# A nanobody on the helices of a TetR regulator

The nanobody in this series covers a mostly helical surface of a TetR family transcriptional regulator from Pseudomonadota, where charged side chains mix with nonpolar ones. Every structure and binding outcome here is computed, and none has been measured.

Target sequence: MSPTTARTRLTREESRAQTRERLVETAQQLFVSNGYGGASIRDIADKAGYSQGAFYSNFSSKEDVLLELLRRHMEAEATQLFKVMGNEQQEPGQMLAELEAWASTLNHDADWCMLSIELQLHANRSRSFAAEYRKVWNKHRSELGGVIGQLFGKLGRTPPAAPDELAAAFMALSHGLALQRMSTRPDPSGRLIMVFLRGLIAGAEAPGTAAAAPAGTPARAPTKRAPKAGR

Starting nanobody: QWQLVESGGGLVQAGGSLRLSCTASGFTVNIHNMGWYRQTAGNEREWVALIKVNDTIRYADSVKGRFTISRDNAKNTVYLQMNSLKPEDTAVYYCTAQNGYFASPDLGYWGQGTPVTVSS

This is the structural model for those sequences.
């Protein structure tokens, strides 16, 4: 009696999670290739291999899917950067090498660039989405600000501007480089991100301005503020 | 300086198993989304498996229940355990390190690949 349940079946929860993942990935692809307005819920469901009913079991609208895409992208970035910064035993040089490694794999890809443009355009035309967009975006900026504050703290340097402002500037730089890939084709790696970061580090005042201000005075307020890590 | 080196490929009969390894040097695997793609001659790279930084794991439908991805941070290595192999699994398998949520065959760091042949 071999055919009872020989094949492993997903649990209901696992199957729903797999369906949700496929819908999100398919939606991202269609939003990038066809534009947000050019991708219908039916198109997303069909390309993912599901019914519109399965779509609505997971998301109430295209807007809900778009917000989920934004959340996932930003959570992934924050998680990766937190791990780069996270070990107190790590030498500062190794931390910078890990950050450069991470930045070199940063995808200034057309997919994220095009999706980012669609998110902003949608936020401009929808008050309810604009409110949710701002919450997600500002949370991510604060998290990146925390990362930047930790970076300068571990290097023993004072950031040359507020960490949240530097985070916003690096977010803008990353999006701008990705956007230009479609026209001027700048270096797609994180090399330019690191060029700017190393420039900021070099320009920041070292605590070892040897003569007068070894102060031992903590200029590391951002490390005290790391609660933005969403505990 | 940054390398991903795959190993463990080879010839195996249908129904057999192989374990692929991907060892990173120059960076730490647990800070990247690590994945496997495969490619047959004349085709684009096909996504196979992904293990994200937050330990979320995803598989292509064609390999679910047969393949298992895992990560050993102490060895800086990612594995792909391939069971119940089919002739359709014949391909060159590539390890990749990528950022963000989205995977792309055109982006990220890639190994040189390890060939897998499944004979019928």
């Amino acid at each position: 009696m071999s055919p009872t349940t020989a094949r492993t079946r997903l649990t209901r929860e696992e199957s729903r999670a797999q369906t949700r993942e496929r819908l999100v990935e398919t939606a991202q692809q269609l939003f990038v290739s066809n534009g947000y307005g050019g991708a219908s819920i039916r198109d997303i469901a069909d390309k993912a291999g599901y019914s519109q009913g399965a779509f609505y079991s997971n998301f109430s609208s295209k807007e809900d899917v778009l917000l989920e895409l934004l959340r996932r992208h930003m959570e992934a970035e924050a998680t990766q950067l937190f791990k780069v910064m996270g070990n107190e035993q790590q030498e500062p040089g190794q931390m910078l090498a890990e950050l450069e490694a991470w930045a070199s794999t940063l995808n200034h890809d057309a997919d994220w660039c095009m999706l980012s443009i669609e998110l902003q355009l949608h936020a401009n035309r929808s008050r309810s989405f604009a409110a949710e967009y701002r919450k997600v975006w500002n949370k991510h900026r604060s998290e990146l600000g925390g990362v930047i504050g930790q970076l300068f703290g571990k290097l023993g340097r004072t950031p040359p501007a507020a960490p949240d402002e530097l985070a916003a500037a690096f977010m803008a730089l990353s999006h701008g480089l990705a956007l230009q890939r479609m026209s001027t084709r700048p270096d797609p790696s994180g090399r330019l991100i690191m060029v700017f970061l190393r420039g900021l580090i070099a320009g920041a005042e070292a605590p070892g301005t040897a003569a007068a201000a070894p102060a031992g005075t903590p200029a590391r307020a951002p490390t005290k503020r790391a609660p933005k890590a969403g505990r | 300086q940054w390398q991903l080196v795959e190993s463990g490929g080879g010839l195996v009969q249908a129904g057999g198993s192989l374990r692929l390894s991907c060892t990173a040097s120059g960076f730490t695997v647990n800070i990247h989304n690590m994945g496997w793609y495969r490619q047959t001659a004349g085709n684009e790279r096909e996504w196979v498996a992904l293990i994200k930084v937050n330990d979320t794991i995803r598989y292509a439908d064609s390999v679910k229940g047969r393949f298992t991805i895992s990560r050993d941070n102490a060895k800086n290595t990612v594995y792909l355990q391939m069971n119940s192999l089919k002739p359709e699994d014949t391909a060159v398998y590539y390890c990749t390190a990528q950022n963000g949520y989205f995977a792309s065959p055109d982006l990220g760091y890639w190994g040189q690949g390890t060939p897998v042949t499944v004979s019928s």

Each variant is compared with the parent sequence, meaning the best design so far. Numbering runs sequentially along each chain, with no antibody scheme. All swaps are in the nanobody, whose binding loops are CDR1, CDR2 and CDR3, and target residues are always marked as such.

## CDR1 and CDR3 against the helices

What do A97Y and F102P do together in CDR3? Ala97 grazes target Thr105, while Phe102 rests against target Gln28, Leu69 and Trp112.

Result: A large predicted loss, so the parent stays. The variant cannot be placed reliably on the target. Proline removes an aromatic ring and constrains the backbone, while tyrosine adds bulk, so either could be responsible.

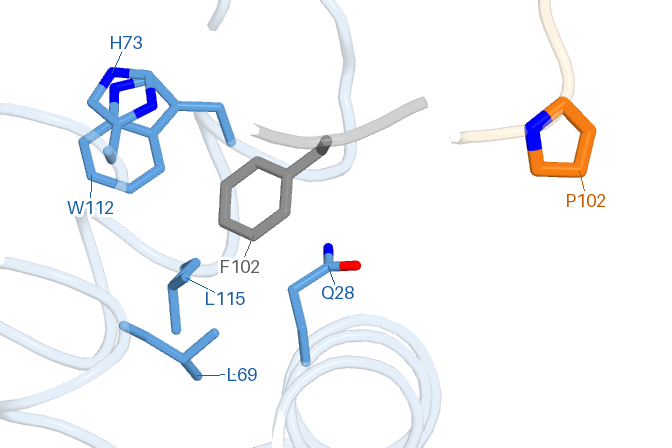
F102P overlaid on the parent's pose near target Gln28, Leu69 and Trp112, with the old side chain gray, the new one orange and target residues blue. In every panel, a dashed line is a polar contact in that particular model; some don't hold up in repeat predictions, and the text doesn't count them.

How does CDR1 respond to I31Q and H32W? Ile31 lies against target Lys83, Val84 and Glu98, and His32 meets target Trp102 and Thr105.

Result: Predicted binding is much weaker, and both swaps are dropped. No dependable pose emerges. Glutamine may be too polar for the spot beside target Val84, or tryptophan too large for the one next door.

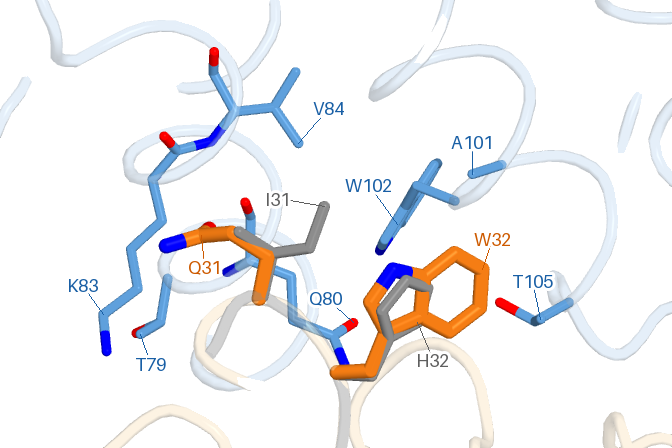
I31Q and H32W overlaid on the parent's pose near target Lys83, Val84, Trp102 and Thr105.

What about A97T alone? The original alanine in CDR3 makes only glancing contact with target Thr105.

Result: Predicted binding is reduced, and Ala97 stays. The pose is again uncertain. Since even a small, branched replacement carries a cost, this position may have little room or may help set the loop's shape.

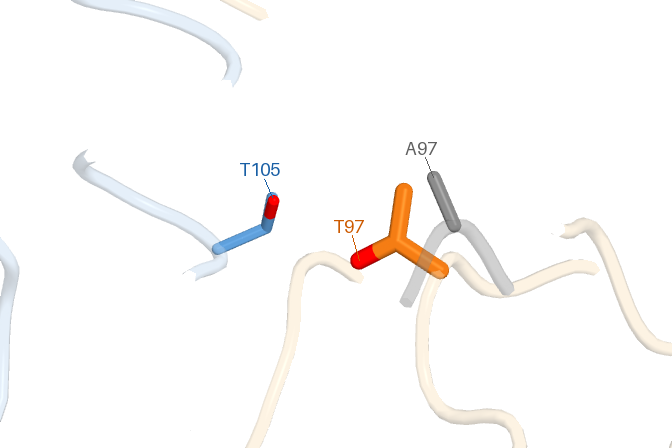
A97T overlaid on the parent's pose beside target Thr105.

## The target's acidic patches

What happens with K52R in CDR2? Lys52 has no consistent contact with the target.

Result: Predicted binding is improved, and K52R joins the parent sequence. Arg52 brushes target Glu21 and Glu25, while the binder's Leu107 loses contact with target Asp109. Arginine's longer reach probably brings positive charge closer to the two glutamates.

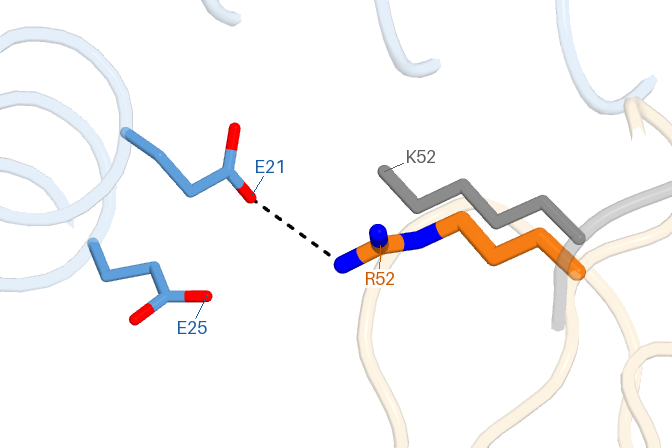
K52R beside target Glu21 and Glu25.

How do D106R and L107G play out in CDR3? Asp106 has no steady partner, and Leu107 leans on target His108.

Result: A predicted gain, and both swaps carry forward. Arg106 forms a salt bridge with target Asp111, while Gly107 only skims target His108. Turning a negative charge positive near an aspartate is the likeliest benefit, though the pair leaves each swap's share unknown.

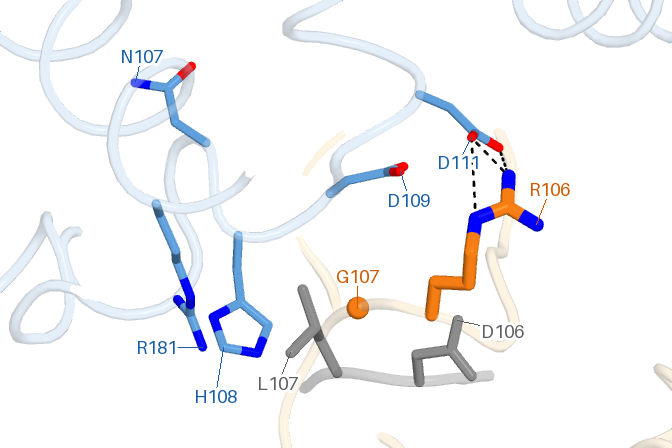
D106R and L107G near target His108, Asp109 and Asp111.

What follows from Y101D and F102Y in CDR3? Tyr101 sits against target Glu21 and Arg72 and hydrogen-bonds to both. Phe102 contacts target Val24, Glu25, Gln28 and Leu69.

Result: Predicted binding is weaker, and neither swap is kept. Asp101 touches target Arg72 without either hydrogen bond, and Tyr102 lies against target Gln28 and Gln29. Aspartate may be too short to span both partners, and the added hydroxyl at 102 may draw the ring away from nonpolar neighbors.

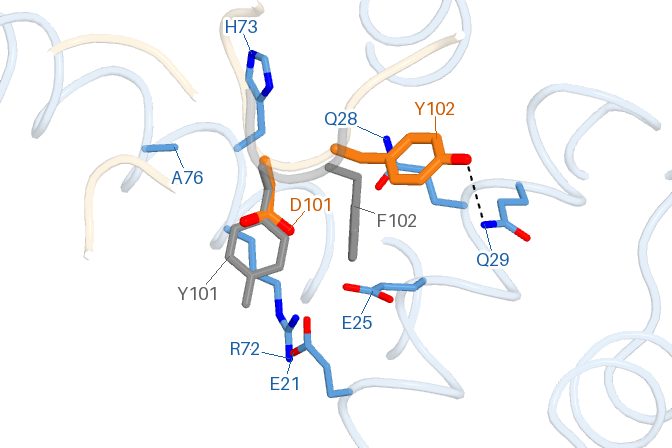
Y101D and F102Y near target Glu21, Gln28, Gln29 and Arg72.

What if R58Y in CDR2 is paired with G108L in CDR3? Arg58 makes salt bridges with target Glu21 and Glu25, and Gly108 lightly touches target His108.

Result: Predicted binding is greatly reduced, so the parent stands. Tyr58 rests on target Glu25, but both salt bridges vanish, as does one the parent makes between Arg52 and target Glu21. Leu108 finds no steady partner. Lost charge pairing is a plausible cause, though bulk at 108 could matter too.

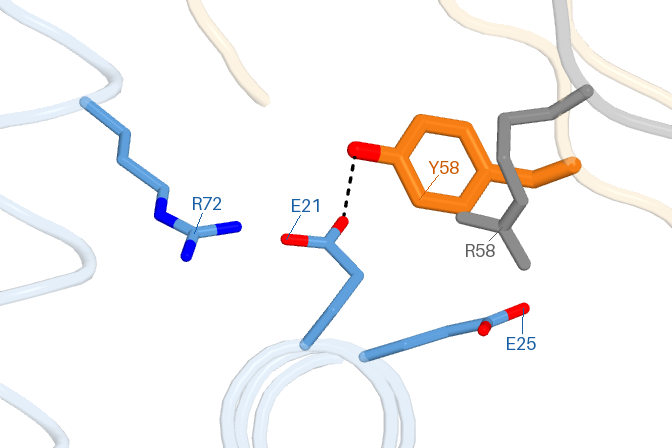
R58Y near target Glu21, Glu25 and Arg72.

## CDR1 and the end of CDR3

What does F27L do in CDR1? Phe27 just grazes target Glu98 and Ala101.

Result: Predicted binding is essentially unchanged, and the parent keeps Phe27. Leu27 brushes target Ala101, and the binder's Asn99 gains a hydrogen bond to target Thr105. The ring seems to offer little here that leucine cannot.

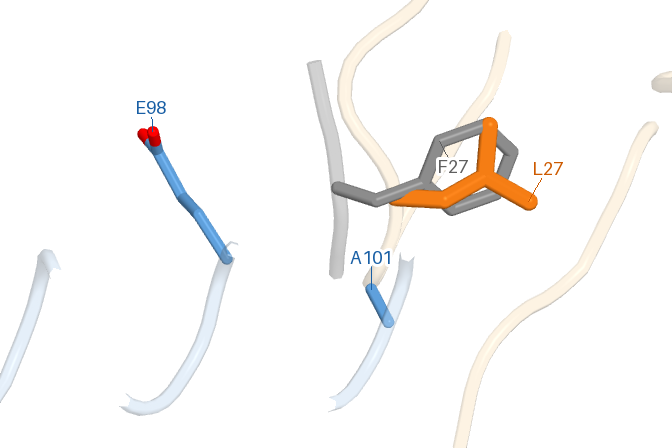
F27L beside target Glu98 and Ala101.

How about T28S in CDR1 with G107N in CDR3? Thr28 hydrogen-bonds to target Glu98 through both backbone and side chain, while Gly107 skims target His108.

Result: Predicted binding is stronger, and both swaps enter the parent. Ser28 preserves both bonds. Asn107 settles against target Asp109, hydrogen-bonding to it and to the backbone of target Ala110. The binder's Asn99 also adds bonds to target Gln80 and the backbone of target Trp102. The new polar contacts suggest that Asn107 matters more, but neither swap is tested alone.

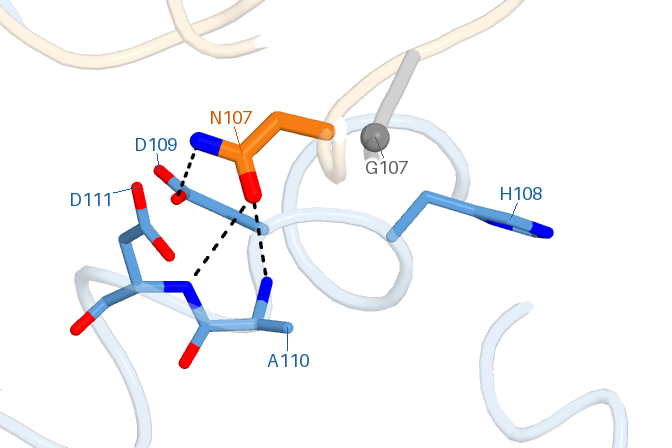
G107N near target His108, Asp109 and Ala110.

What comes of I31D and H32Y in CDR1? Ile31 contacts target Lys83, Val84 and Glu98, and its backbone bonds to target Gln80. His32 rests on target Trp102 and Thr105.

Result: The predicted loss is large, and the parent is retained. There is no trustworthy pose to inspect. Aspartate would put negative charge near target Val84 and Glu98, probably a poor match for both, although tyrosine may contribute.

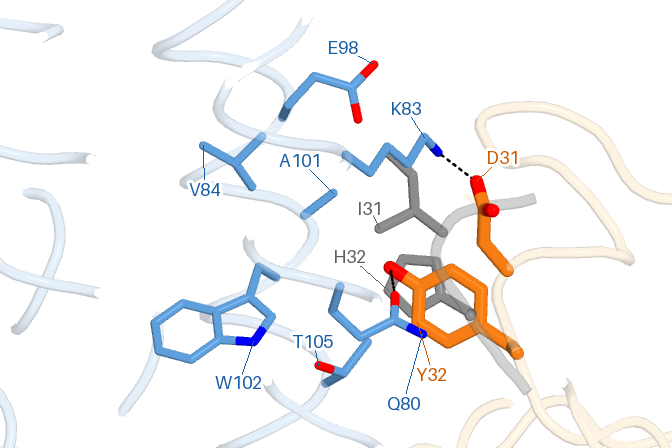
I31D and H32Y overlaid on the parent's pose near target Val84, Glu98 and Trp102.

What is the effect of F27W in CDR1 with Y109G in CDR3? Phe27 now leans on target Ala101. Tyr109 covers target Ser104, Thr105 and His108 and hydrogen-bonds to that serine.

Result: Predicted binding is reduced, and both swaps are set aside. Trp27 reaches target Ala101 and Thr105, but Gly109 holds no steady contact, and the binder's Trp2 leaves target Ser104. The larger ring at 27 probably cannot offset the missing tyrosine.

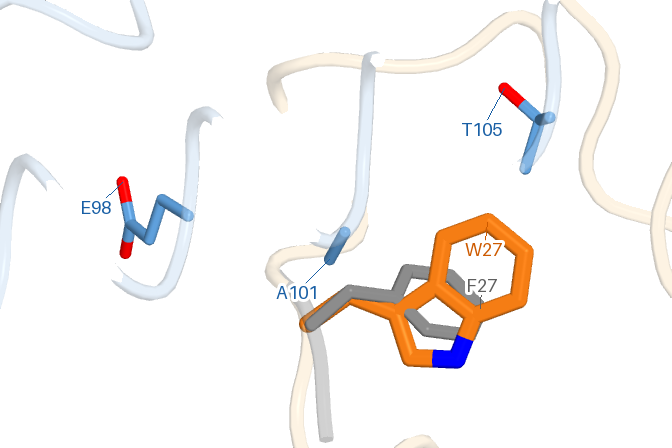
F27W near target Glu98, Ala101 and Thr105.

How does the nanobody take N33F in CDR1 and G108R in CDR3? Asn33 lightly touches target Gln80, and Gly108 shares a backbone-to-backbone hydrogen bond with target His108.

Result: A predicted loss leaves the parent in place. Phe33 meets target Ala76, while Arg108 loses the backbone bond and finds no replacement. The pose shifts, taking the binder's Trp2 and Phe27 off target Ala101. Either larger side chain could be forcing the move.

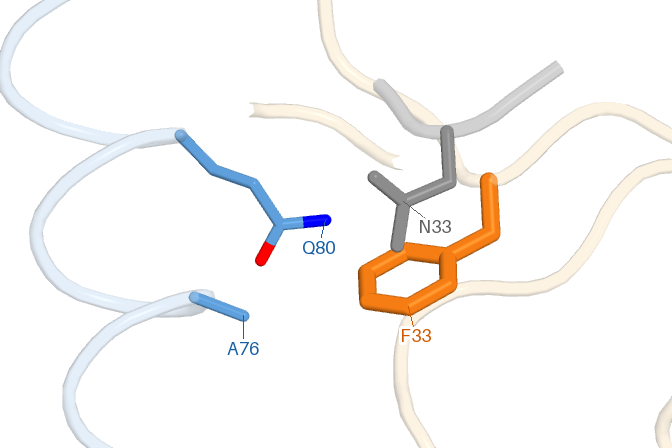
N33F beside target Ala76 and Gln80.

## Across the site, from target Glu21 to His108

What do R52Y in CDR2 and Y101F in CDR3 change? Arg52 has a salt bridge with target Glu21, and Tyr101 hydrogen-bonds to target Glu21 and Arg72.

Result: Predicted binding is weaker, so neither swap carries forward. Tyr52 has no stable contact. Phe101 lies against target Leu69, Arg72 and His73, its backbone bonding to that histidine. Each swap removes a polar link to target Glu21, which the new contacts apparently fail to repay.

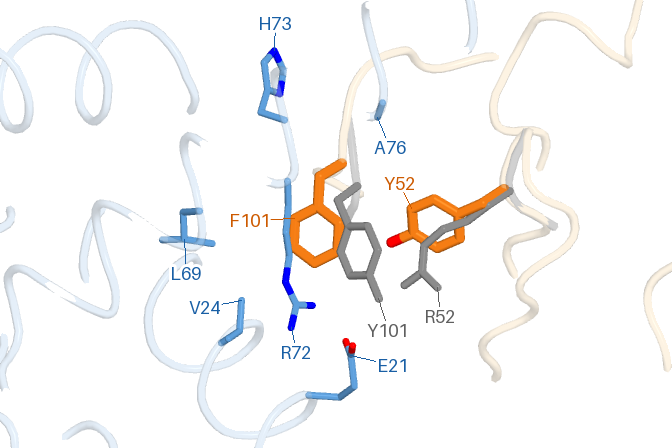
R52Y and Y101F near target Glu21, Leu69, Arg72 and His73.

What does G108Q do by itself? In the parent, this CDR3 glycine bonds backbone to backbone with target His108.

Result: Predicted binding is far weaker, and Gly108 stays. Gln108 makes no steady contact, and the binder's Trp2 trades target Glu100, Ala101 and Ser104 for target Thr105. Glycine probably allows a close approach or backbone shape that larger residues cannot, which also fits the variants carrying leucine and arginine here.

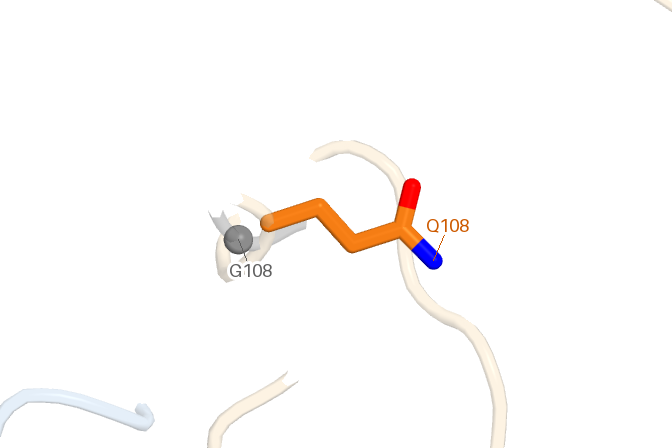
G108Q with the parent overlaid on the variant's pose, and no target residue close enough to draw.

How does H32F fare alone in CDR1? His32 sits against target Trp102 and Thr105.

Result: Predicted binding is improved, and H32F joins the parent. Phe32 keeps both partners, and the binder's Asn99 gains contacts with them too. The backbone of the binder's Gln98 now bonds to target Gln80, while other backbone bonds to target Gln80 and Lys83 disappear. A nonpolar ring probably suits the target's tryptophan better. The earlier variants with tryptophan or tyrosine here also replaced Ile31, so they say little about those rings alone.

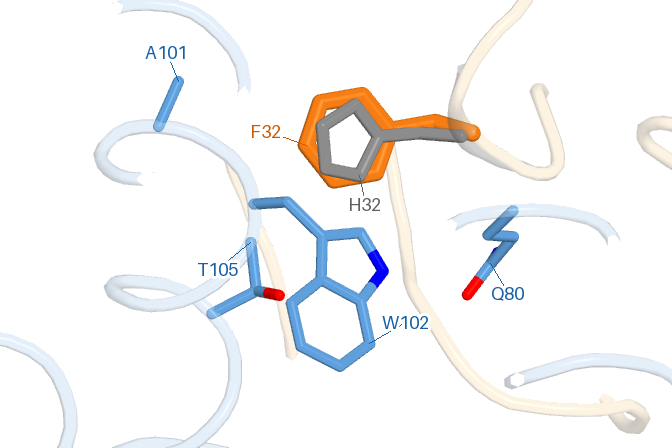
H32F beside target Trp102 and Thr105.

What does A103P bring to CDR3? Ala103 has no regular contact with the target.

Result: Predicted binding is about the same, and the parent keeps alanine. Pro103 grazes target Glu25, while the binder's Asn99 stops resting on target Trp102. The loop appears to accept proline without benefiting.

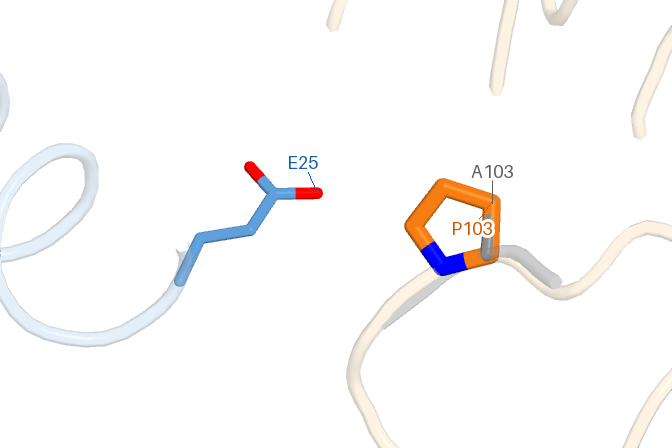
A103P beside target Glu25.

## The whole interface

The best design in the series carries T28S, H32F, K52R, D106R and L107N, the last by way of glycine. Its modelled interface is confident, and its predicted binding is much stronger than the starting nanobody's.

Final sequence: QWQLVESGGGLVQAGGSLRLSCTASGFSVNIFNMGWYRQTAGNEREWVALIRVNDTIRYADSVKGRFTISRDNAKNTVYLQMNSLKPEDTAVYYCTAQNGYFASPRNGYWGQGTPVTVSS

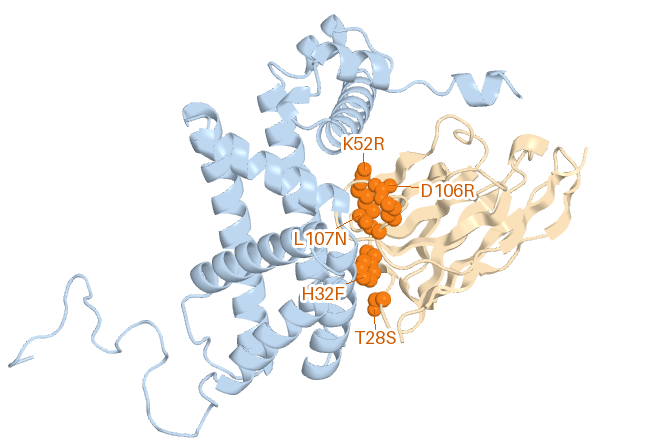
The final complex, with the target pale blue, the binder pale orange and side chains that differ from the start as orange spheres.

The predictions favor positive charge facing this target's acidic patches: arginines at binder positions 52 and 58 for the patch at target Glu21 and Glu25, and at 106 for target Asp111. In CDR1 they favor nonpolar side chains, with Ile31 against target Val84 and Phe32 against target Trp102, plus a small hydroxyl-bearing residue at 28 for target Glu98.

In CDR3, the favored design uses Tyr101 to link target Glu21 and Arg72, Phe102 to cover target Val24, and Asn107 to bond with the target's loop at Asp109. Tyr109 and the framework's Trp2 lie along the helix carrying target Ala101. Several of these preferences rest on paired swaps or contacts alone, so they are less certain than those at 32, 52, 97 and 108.

Binder positions 27 and 103 show some latitude. Elsewhere, the predictions argue against enlarging Ala97 or Gly108, making position 31 polar, trading the CDR2 arginines for tyrosine, or stripping the aromatic side chains from CDR3.